Q: An arginine in a loop, close to a strand of small and hydrophobic residues, is the most distinctive feature of this site on a FeoA family protein from Parvularcula. The binder is a nanobody, numbered sequentially along its chain.

Target: MTPLHQLRRGETGRIATINEDDDALIADLADAGFHVGEVIELLERGAIGGTPLAVRVGRAIVAVRRREATAIMVERT

Starting nanobody: QVQLVQSGGGLVQAGGSLRLSCAASVRITSNTPLGWYRQAPGKQRELVADIFSASRTNYADSGKGRFTISRDNAKNTVYLQMNRLKPEDTAVYYCHALFLTENPVDAWGQGTQVTVSS

Predicted structure:
Amino acid sequence: MTPLHQLRRGETGRIATINEDDDALIADLADAGFHVGEVIELLERGAIGGTPLAVRVGRAIVAVRRREATAIMVERT
Amino acid sequence: QVQLVQSGGGLVQAGGSLRLSCAASVRITSNTPLGWYRQAPGKQRELVADIFSASRTNYADSGKGRFTISRDNAKNTVYLQMNRLKPEDTAVYYCHALFLTENPVDAWGQGTQVTVSS
């Protein structure tokens, strides 16, 4: 199990847990399609620290910040 | 090729205000993440503020309460309003956009010098 931000470009993982306790952020992630059991693909990493990661989750392409990418724990698939 | 063109920097006395502008050569949508970064001499480029689609803005502690990021999608433009400027805010400021396509593309502006004198 590894944080989403540690995936390399093109790697995929299944969401195992989301280690976040801010209820508003948890709701935003769920609305964007981030649910336990979903498969995520890392599409691109931001060039400079703190810039967003582009990921595919389900049919959507979504950007996440470093906080979310650290909180979302995946099992590589 | 995506271009981000910046304007609005300059020299200002401490306590003053500046508004930075950044216009994209392609359409930005409500889903296009936009941000402002800065780099002082001898330091790494750091996030100042970003704004994602209908989601929340985010501010670095150094500018929280003083800086406001906003976007005008009709003008393909992102802004950074900087109030109560301090000499520590002296840096080159860069805008950034992440275009979320099947092959995501990030783009950077050319940089705008902001100099705050004491």

What are the answers based on?

A: Every structure and outcome comes from computational prediction, with no binding measured. That arginine is the target's R65. Each variant is built on, and compared with, the baseline, meaning the best design so far.

Q: The binder's D106, in CDR3, only grazes the target's A47. Is D106E predicted to bind more strongly than the starting design?

A: Yes, stronger, and it becomes the baseline. E106 rests against the target's G46 and hydrogen bonds to the backbone of A47. The extra methylene probably brings the carboxylate within reach of this loop.

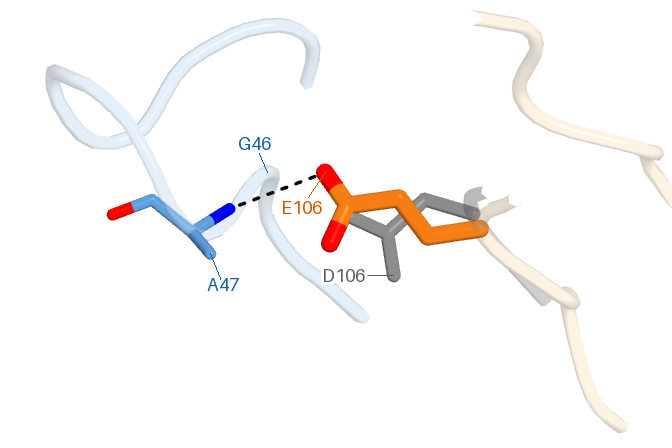
D106E beside the target's G46 and A47, with the old side chain gray, the new one orange and target residues blue. These views use one predicted model apiece and draw its polar contacts as dashes; the text counts only contacts that most of the models share.

Q: The binder's P33, in CDR1, sits against the target's A63, and its L98, in CDR3, against the target's P52. What happens to predicted binding with P33A+L98M?

A: It likely goes up, and both changes carry forward. A33 keeps only a faint touch on A63, while M98 holds P52 and adds the target's A54. Methionine's longer, flexible chain may cover more of the strand, but the credit cannot be divided between the changes.

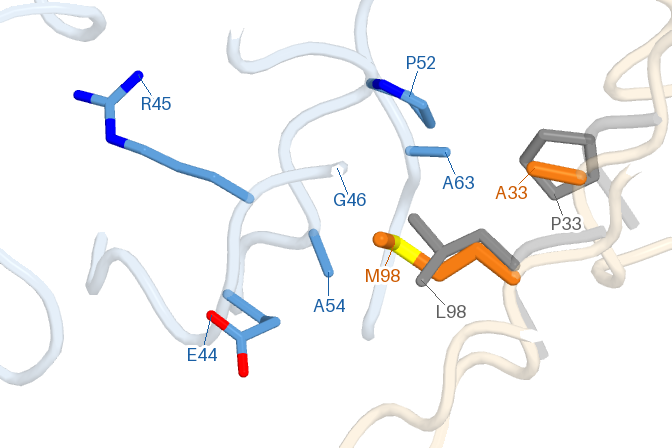
P33A+L98M, with target residues including P52, A54 and A63.

Q: Say we engineer T57G into the binder's CDR2, where the threonine just brushes the target's R65. Is the forecast a gain, a loss or no real change?

A: No real change, so T57 stays. Glycine has no lasting contact with the target, and the threonine apparently contributes little.

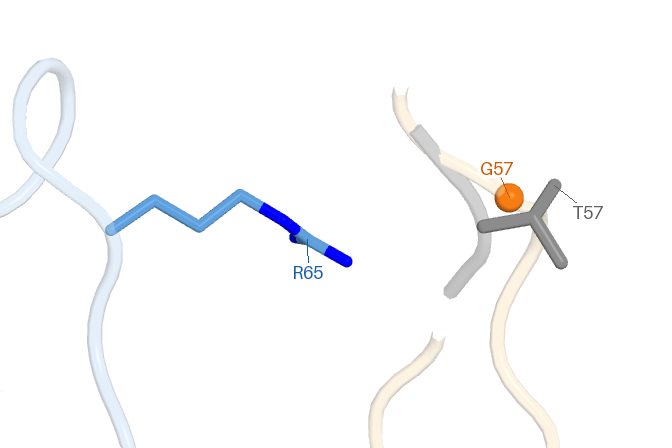
T57G near the target's R65.

Q: Its neighbor N58 lies against the target's R65. Is N58Y a stronger binder in the model?

A: No, equivalent, and N58 remains. Tyrosine also lies against R65. Aromatic rings can pair well with arginine, but here the ring seems to offer nothing extra.

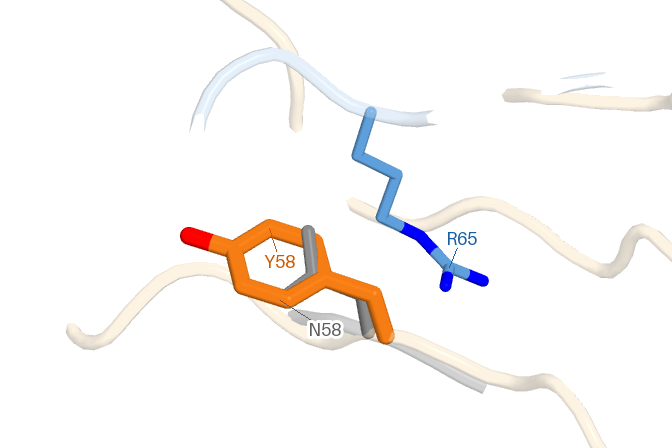
N58Y beside the target's R65.

Q: The binder's V105, in CDR3, has no stable contact with the target. What is binding expected to do with V105F?

A: It likely rises, and F105 joins the baseline. The phenylalanine has no stable target contact either, so the contacts do not explain the gain. It might help support the shape of CDR3.

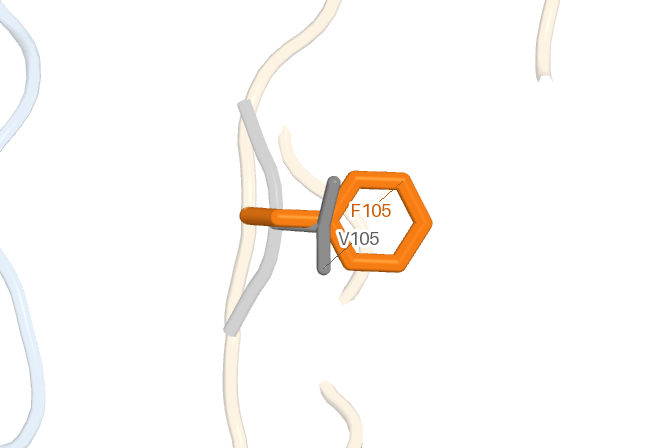
V105F, with no target residue close enough to draw.

Q: Say we introduce P104I, replacing a CDR3 proline that nestles against the target's L43, E44 and A54. Predicted gain, loss or no real change?

A: A loss, so proline stays. Isoleucine meets the same residues, but the binder's M98 and L100 lose the target's A54, and its E102 loses a salt bridge to the target's R56. Proline's rigid ring probably holds the loop in a shape that positions those neighbors.

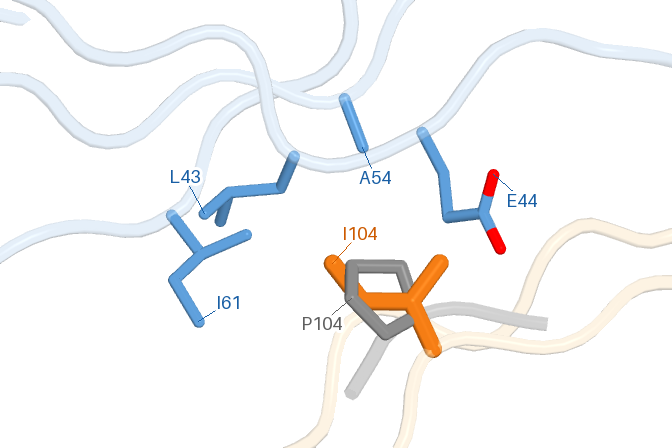
P104I with the target's L43, E44, A54 and I61.

Q: Does N58L, replacing the binder's asparagine alongside the target's R65, give stronger predicted binding?

A: No, it is equivalent and is not kept. Leucine still contacts R65, while the binder's M98 shifts from the target's A54 to E44. The asparagine's amide appears dispensable.

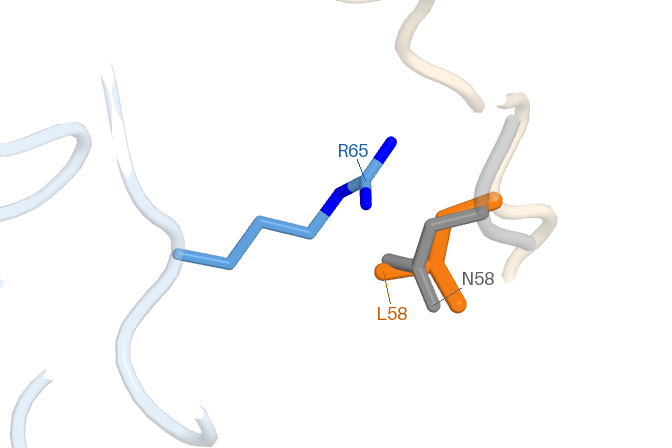
N58L beside the target's R65.

Q: The binder's T101, in CDR3, makes only glancing contact with the target's I61. What happens to modelled binding with T101H?

A: It likely goes down, and T101 stays. Histidine grazes I61 too, and the binder's M98 picks up the target's E44, which does not explain the drop. Threonine may suit the loop's own conformation better.

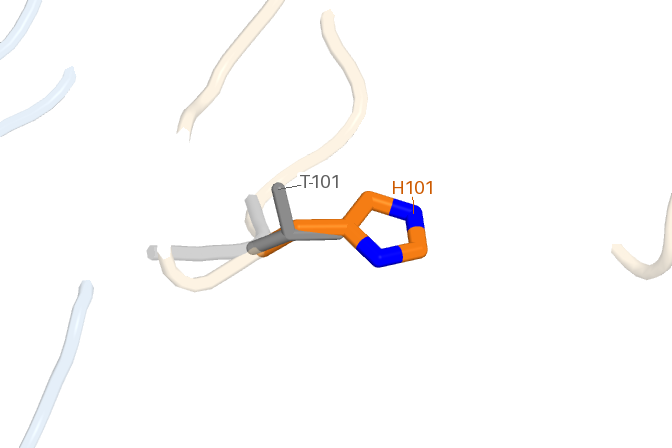
T101H, with no target residue near enough to show.

Q: Say we make M98L+P104F. In the baseline, the binder's M98 covers the target's R45, P52 and A54, and P104 meets the target's L43, E44 and A54. What is the prediction?

A: A large loss, and neither change is kept. L98 retains only P52, F104 loses L43, and the binder's E102 again loses its salt bridge to the target's R56. That echoes P104I and suggests a disturbed loop, though the leucine may share the blame.

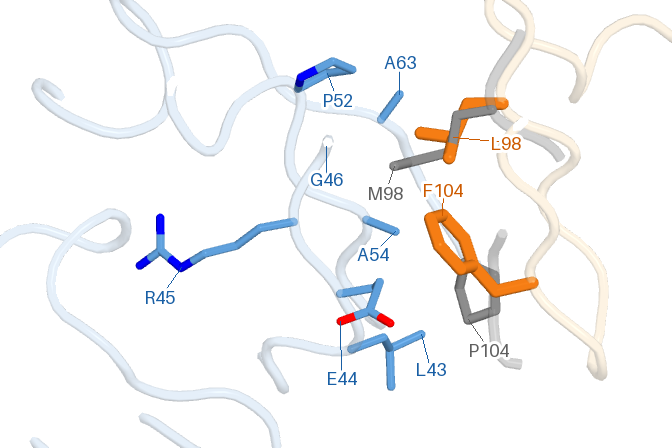
M98L+P104F, with target residues including L43, E44, R45, P52 and A54.

Q: The binder's F99, in CDR3, makes no sustained target contact. Is F99Y expected to be a stronger binder?

A: No, equivalent, so F99 remains. Tyrosine finds no regular partner on the target either, presumably leaving its hydroxyl with little to contribute.

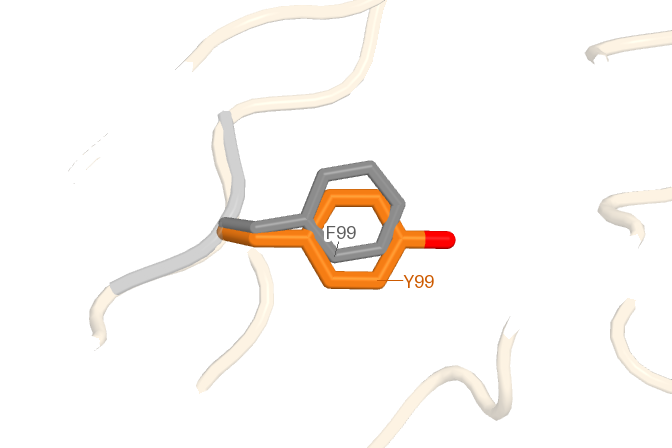
F99Y, with no target residue in drawing range.

Q: The binder's E102, in CDR3, forms a salt bridge with the target's R56 and leans on its I61. What happens to predicted binding with E102D?

A: It likely stays put, and E102 is retained. The shorter aspartate keeps the salt bridge but gives up I61, suggesting that this extra packing matters little.

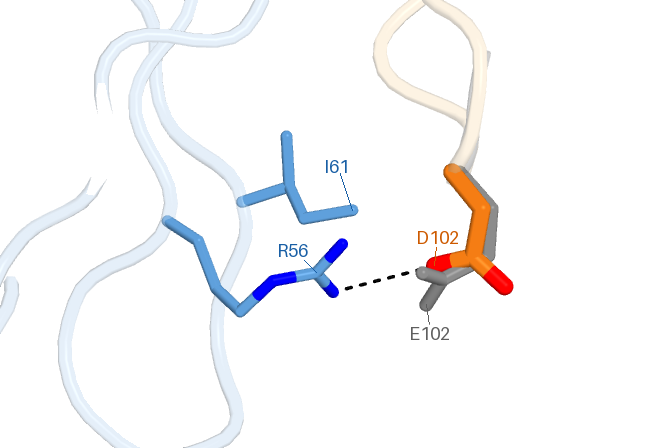
E102D with the target's R56 and I61.

Q: Say we put H96Y+L100F into CDR3. The binder's H96 touches the target's P52, and L100 spans the target's A54, I61, V62 and A63. Gain, loss or no real change in the model?

A: A large loss, so both are dropped. Y96 still touches P52, but F100 loses V62, and the binder's E106 comes away from the target's G46. The larger rings may keep CDR3 from seating closely, though neither can be singled out.

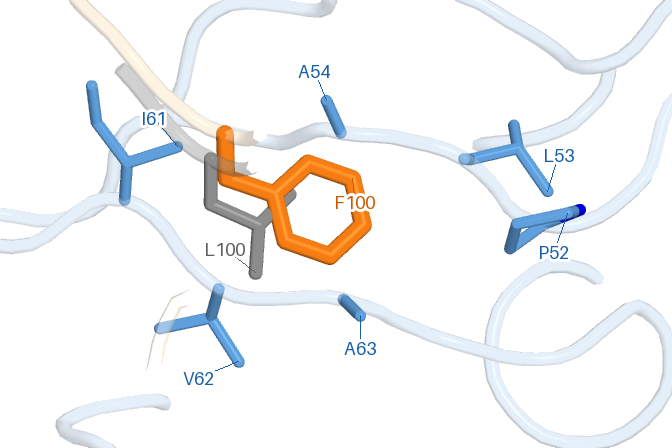
L100F, with target residues including A54, I61, V62 and A63.

Q: In CDR2, the binder's F52 lies across the target's P52, A63, V64 and R65, and N58 also meets R65. Is F52W+N58D predicted to be stronger?

A: No, weaker, and the baseline stands. W52 loses the target's P52, and D58 has no persistent target contact, despite a charge opposite to R65. Tryptophan may fit less neatly, or aspartate may be poorly placed; the pair cannot tell us which.

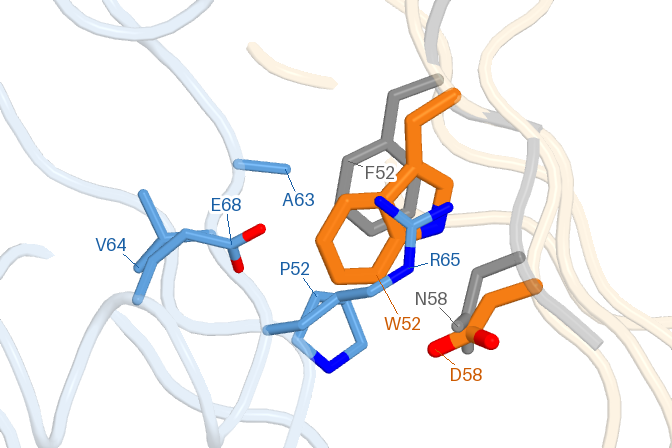
F52W+N58D with the target's P52, A63, V64, R65 and E68.

Q: What does the model expect from L100Q, which replaces the binder's leucine over the target's A54, I61, V62 and A63?

A: Binding likely goes down, so leucine stays. Glutamine keeps I61 and A63 but loses A54 and V62, and the binder's M98 also leaves A54. A polar amide is probably a poor match for this hydrophobic surface.

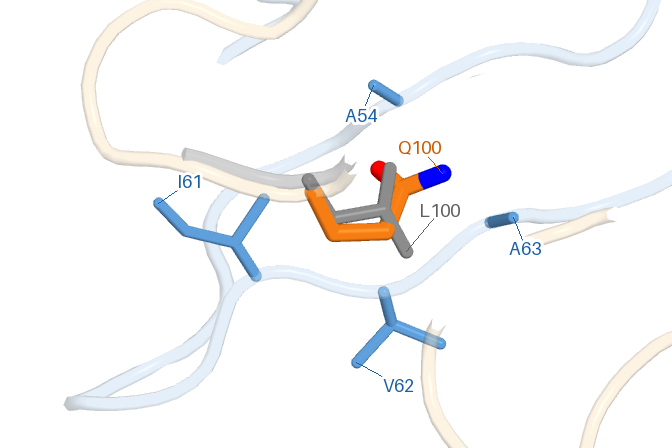
L100Q with the target's A54, I61, V62 and A63.

Q: Say we engineer R56T into CDR2. In the baseline, the binder's R56 has a backbone hydrogen bond with the target's R65, sits near that residue's positive charge, and forms a salt bridge with the target's E68. Predicted gain, loss or neither?

A: No real change, and the arginine stays. Threonine keeps the backbone hydrogen bond while shedding both the salt bridge and the like-charge pairing, which may roughly cancel. The binder's M98 also trades the target's A54 for E44.

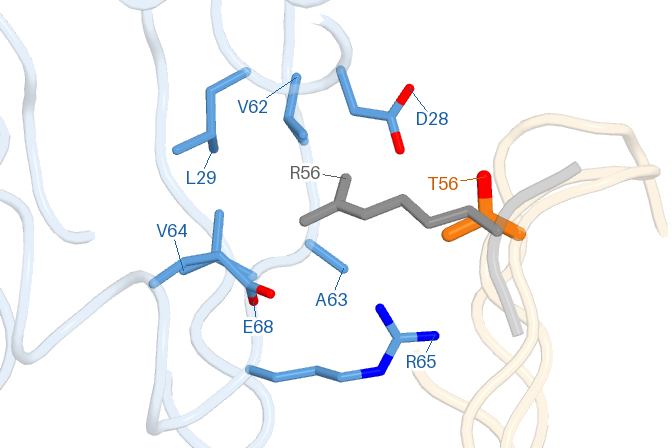
The binder's R56T, with target residues including D28, R65 and E68.

Q: F52Q+T101W replaces the binder's ring over the target's P52, A63, V64 and R65, plus the threonine that skims the target's I61. Is it a stronger binder by prediction?

A: No, far weaker, and it is set aside. Q52 holds only R65, W101 still just skims I61, and the binder's M98 loses the target's A54. Losing the ring's hydrophobic coverage is a plausible cause, but T101H suggests that position 101 could contribute too.

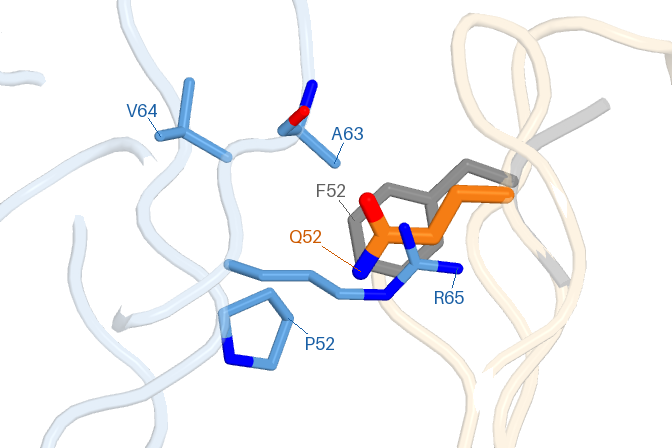
F52Q with the target's P52, A63, V64 and R65.

Q: The binder's T101 lightly touches the target's I61, and P104 fits against the target's L43, E44 and A54. What happens to computed binding with T101V+P104G?

A: It likely falls sharply, and neither change is adopted. V101 grazes L43 and I61, G104 keeps only a trace of contact with E44, and the binder's M98 gains E44. Glycine removes both proline's packing surface and its rigidity, a likely cost, although valine's share is unknown.

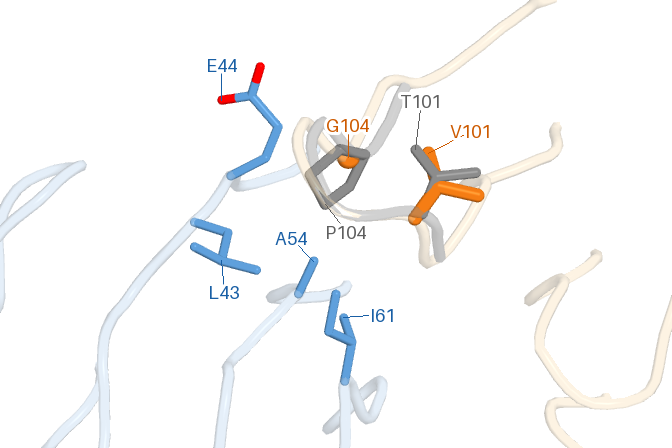
T101V+P104G with the target's L43, E44, A54 and I61.

Q: Say we make D50E+T101E. The binder's D50, in CDR2, presses against the target's R65 and forms a salt bridge with it, while T101 brushes the target's I61. Which way does the prediction go?

A: A large loss, leaving the baseline as it is. E50 scarcely reaches R65 and the bridge is gone, while E101 still brushes I61. The binder's F52 loses the target's V64, its R56 loses the backbone hydrogen bond to R65, and its M98 moves from A54 to E44. Glutamate may be too long for position 50, though the change at 101 could also hurt.

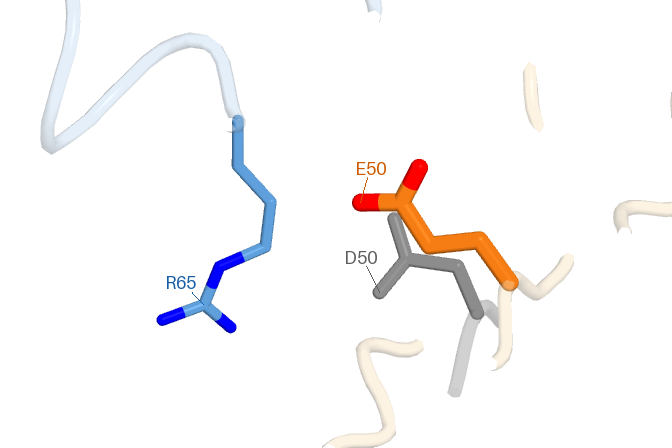
D50E beside the target's R65.

Q: D50Y alone replaces that same salt-bridging partner of the target's R65. Is it predicted to bind more strongly?

A: No, far weaker, so D50 stays. Tyrosine contacts the target's P52 instead. The binder's N58 gains a hydrogen bond to R65, but its R56 loses the backbone one. As with glutamate, the salt bridge disappears, suggesting that a short, precisely placed acid anchors CDR2 on R65.

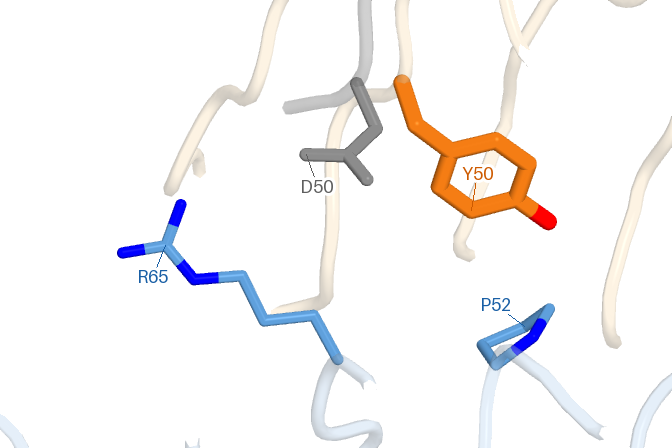
D50Y with the target's P52 and R65.

Q: Which design comes out best overall?

A: The one carrying P33A+L98M+V105F+D106E. It is predicted to bind far better than the starting nanobody, with a confidently modelled interface.

Final nanobody: QVQLVQSGGGLVQAGGSLRLSCAASVRITSNTALGWYRQAPGKQRELVADIFSASRTNYADSGKGRFTISRDNAKNTVYLQMNRLKPEDTAVYYCHAMFLTENPFEAWGQGTQVTVSS

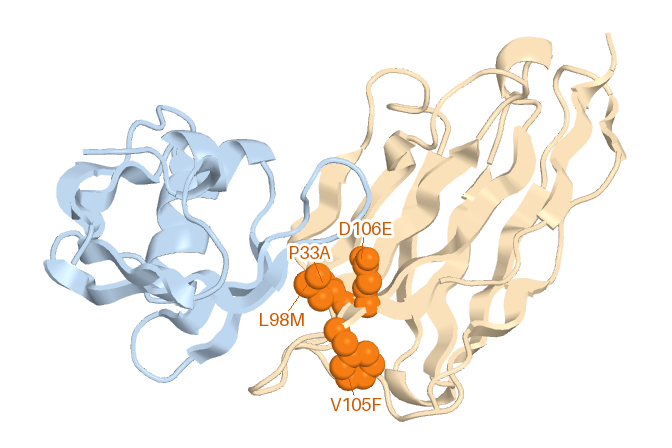
The whole final complex, with the target pale blue, the binder pale orange and side chains that differ from the start as orange spheres.

Q: What does this target want from a binder?

A: The predictions favor a short acid at binder position 50 to pair with the target's R65, and phenylalanine at 52 to cover the target's P52, A63 and V64. In CDR3 they favor leucine at 100 on the hydrophobic strand surface, proline at 104 against the target's L43, E44 and A54, and glutamate at 106 to reach the backbone of its A47. Methionine at 98 is favored together with alanine at 33, as is phenylalanine at 105, for reasons the contacts leave open.

Either acid at binder position 102 pairs with the target's R56, and positions 56, 57, 58 and 99 tolerate the single changes tried. The binder's framework residues Y37, R45 and W108 enclose the target's I48, though their importance is untested.

The predictions argue against removing the D50 salt bridge, putting a polar side chain at 100, or replacing P104 or T101. Replacing F52 or enlarging 96 and 100 also looks unfavorable, but that evidence comes only from paired changes.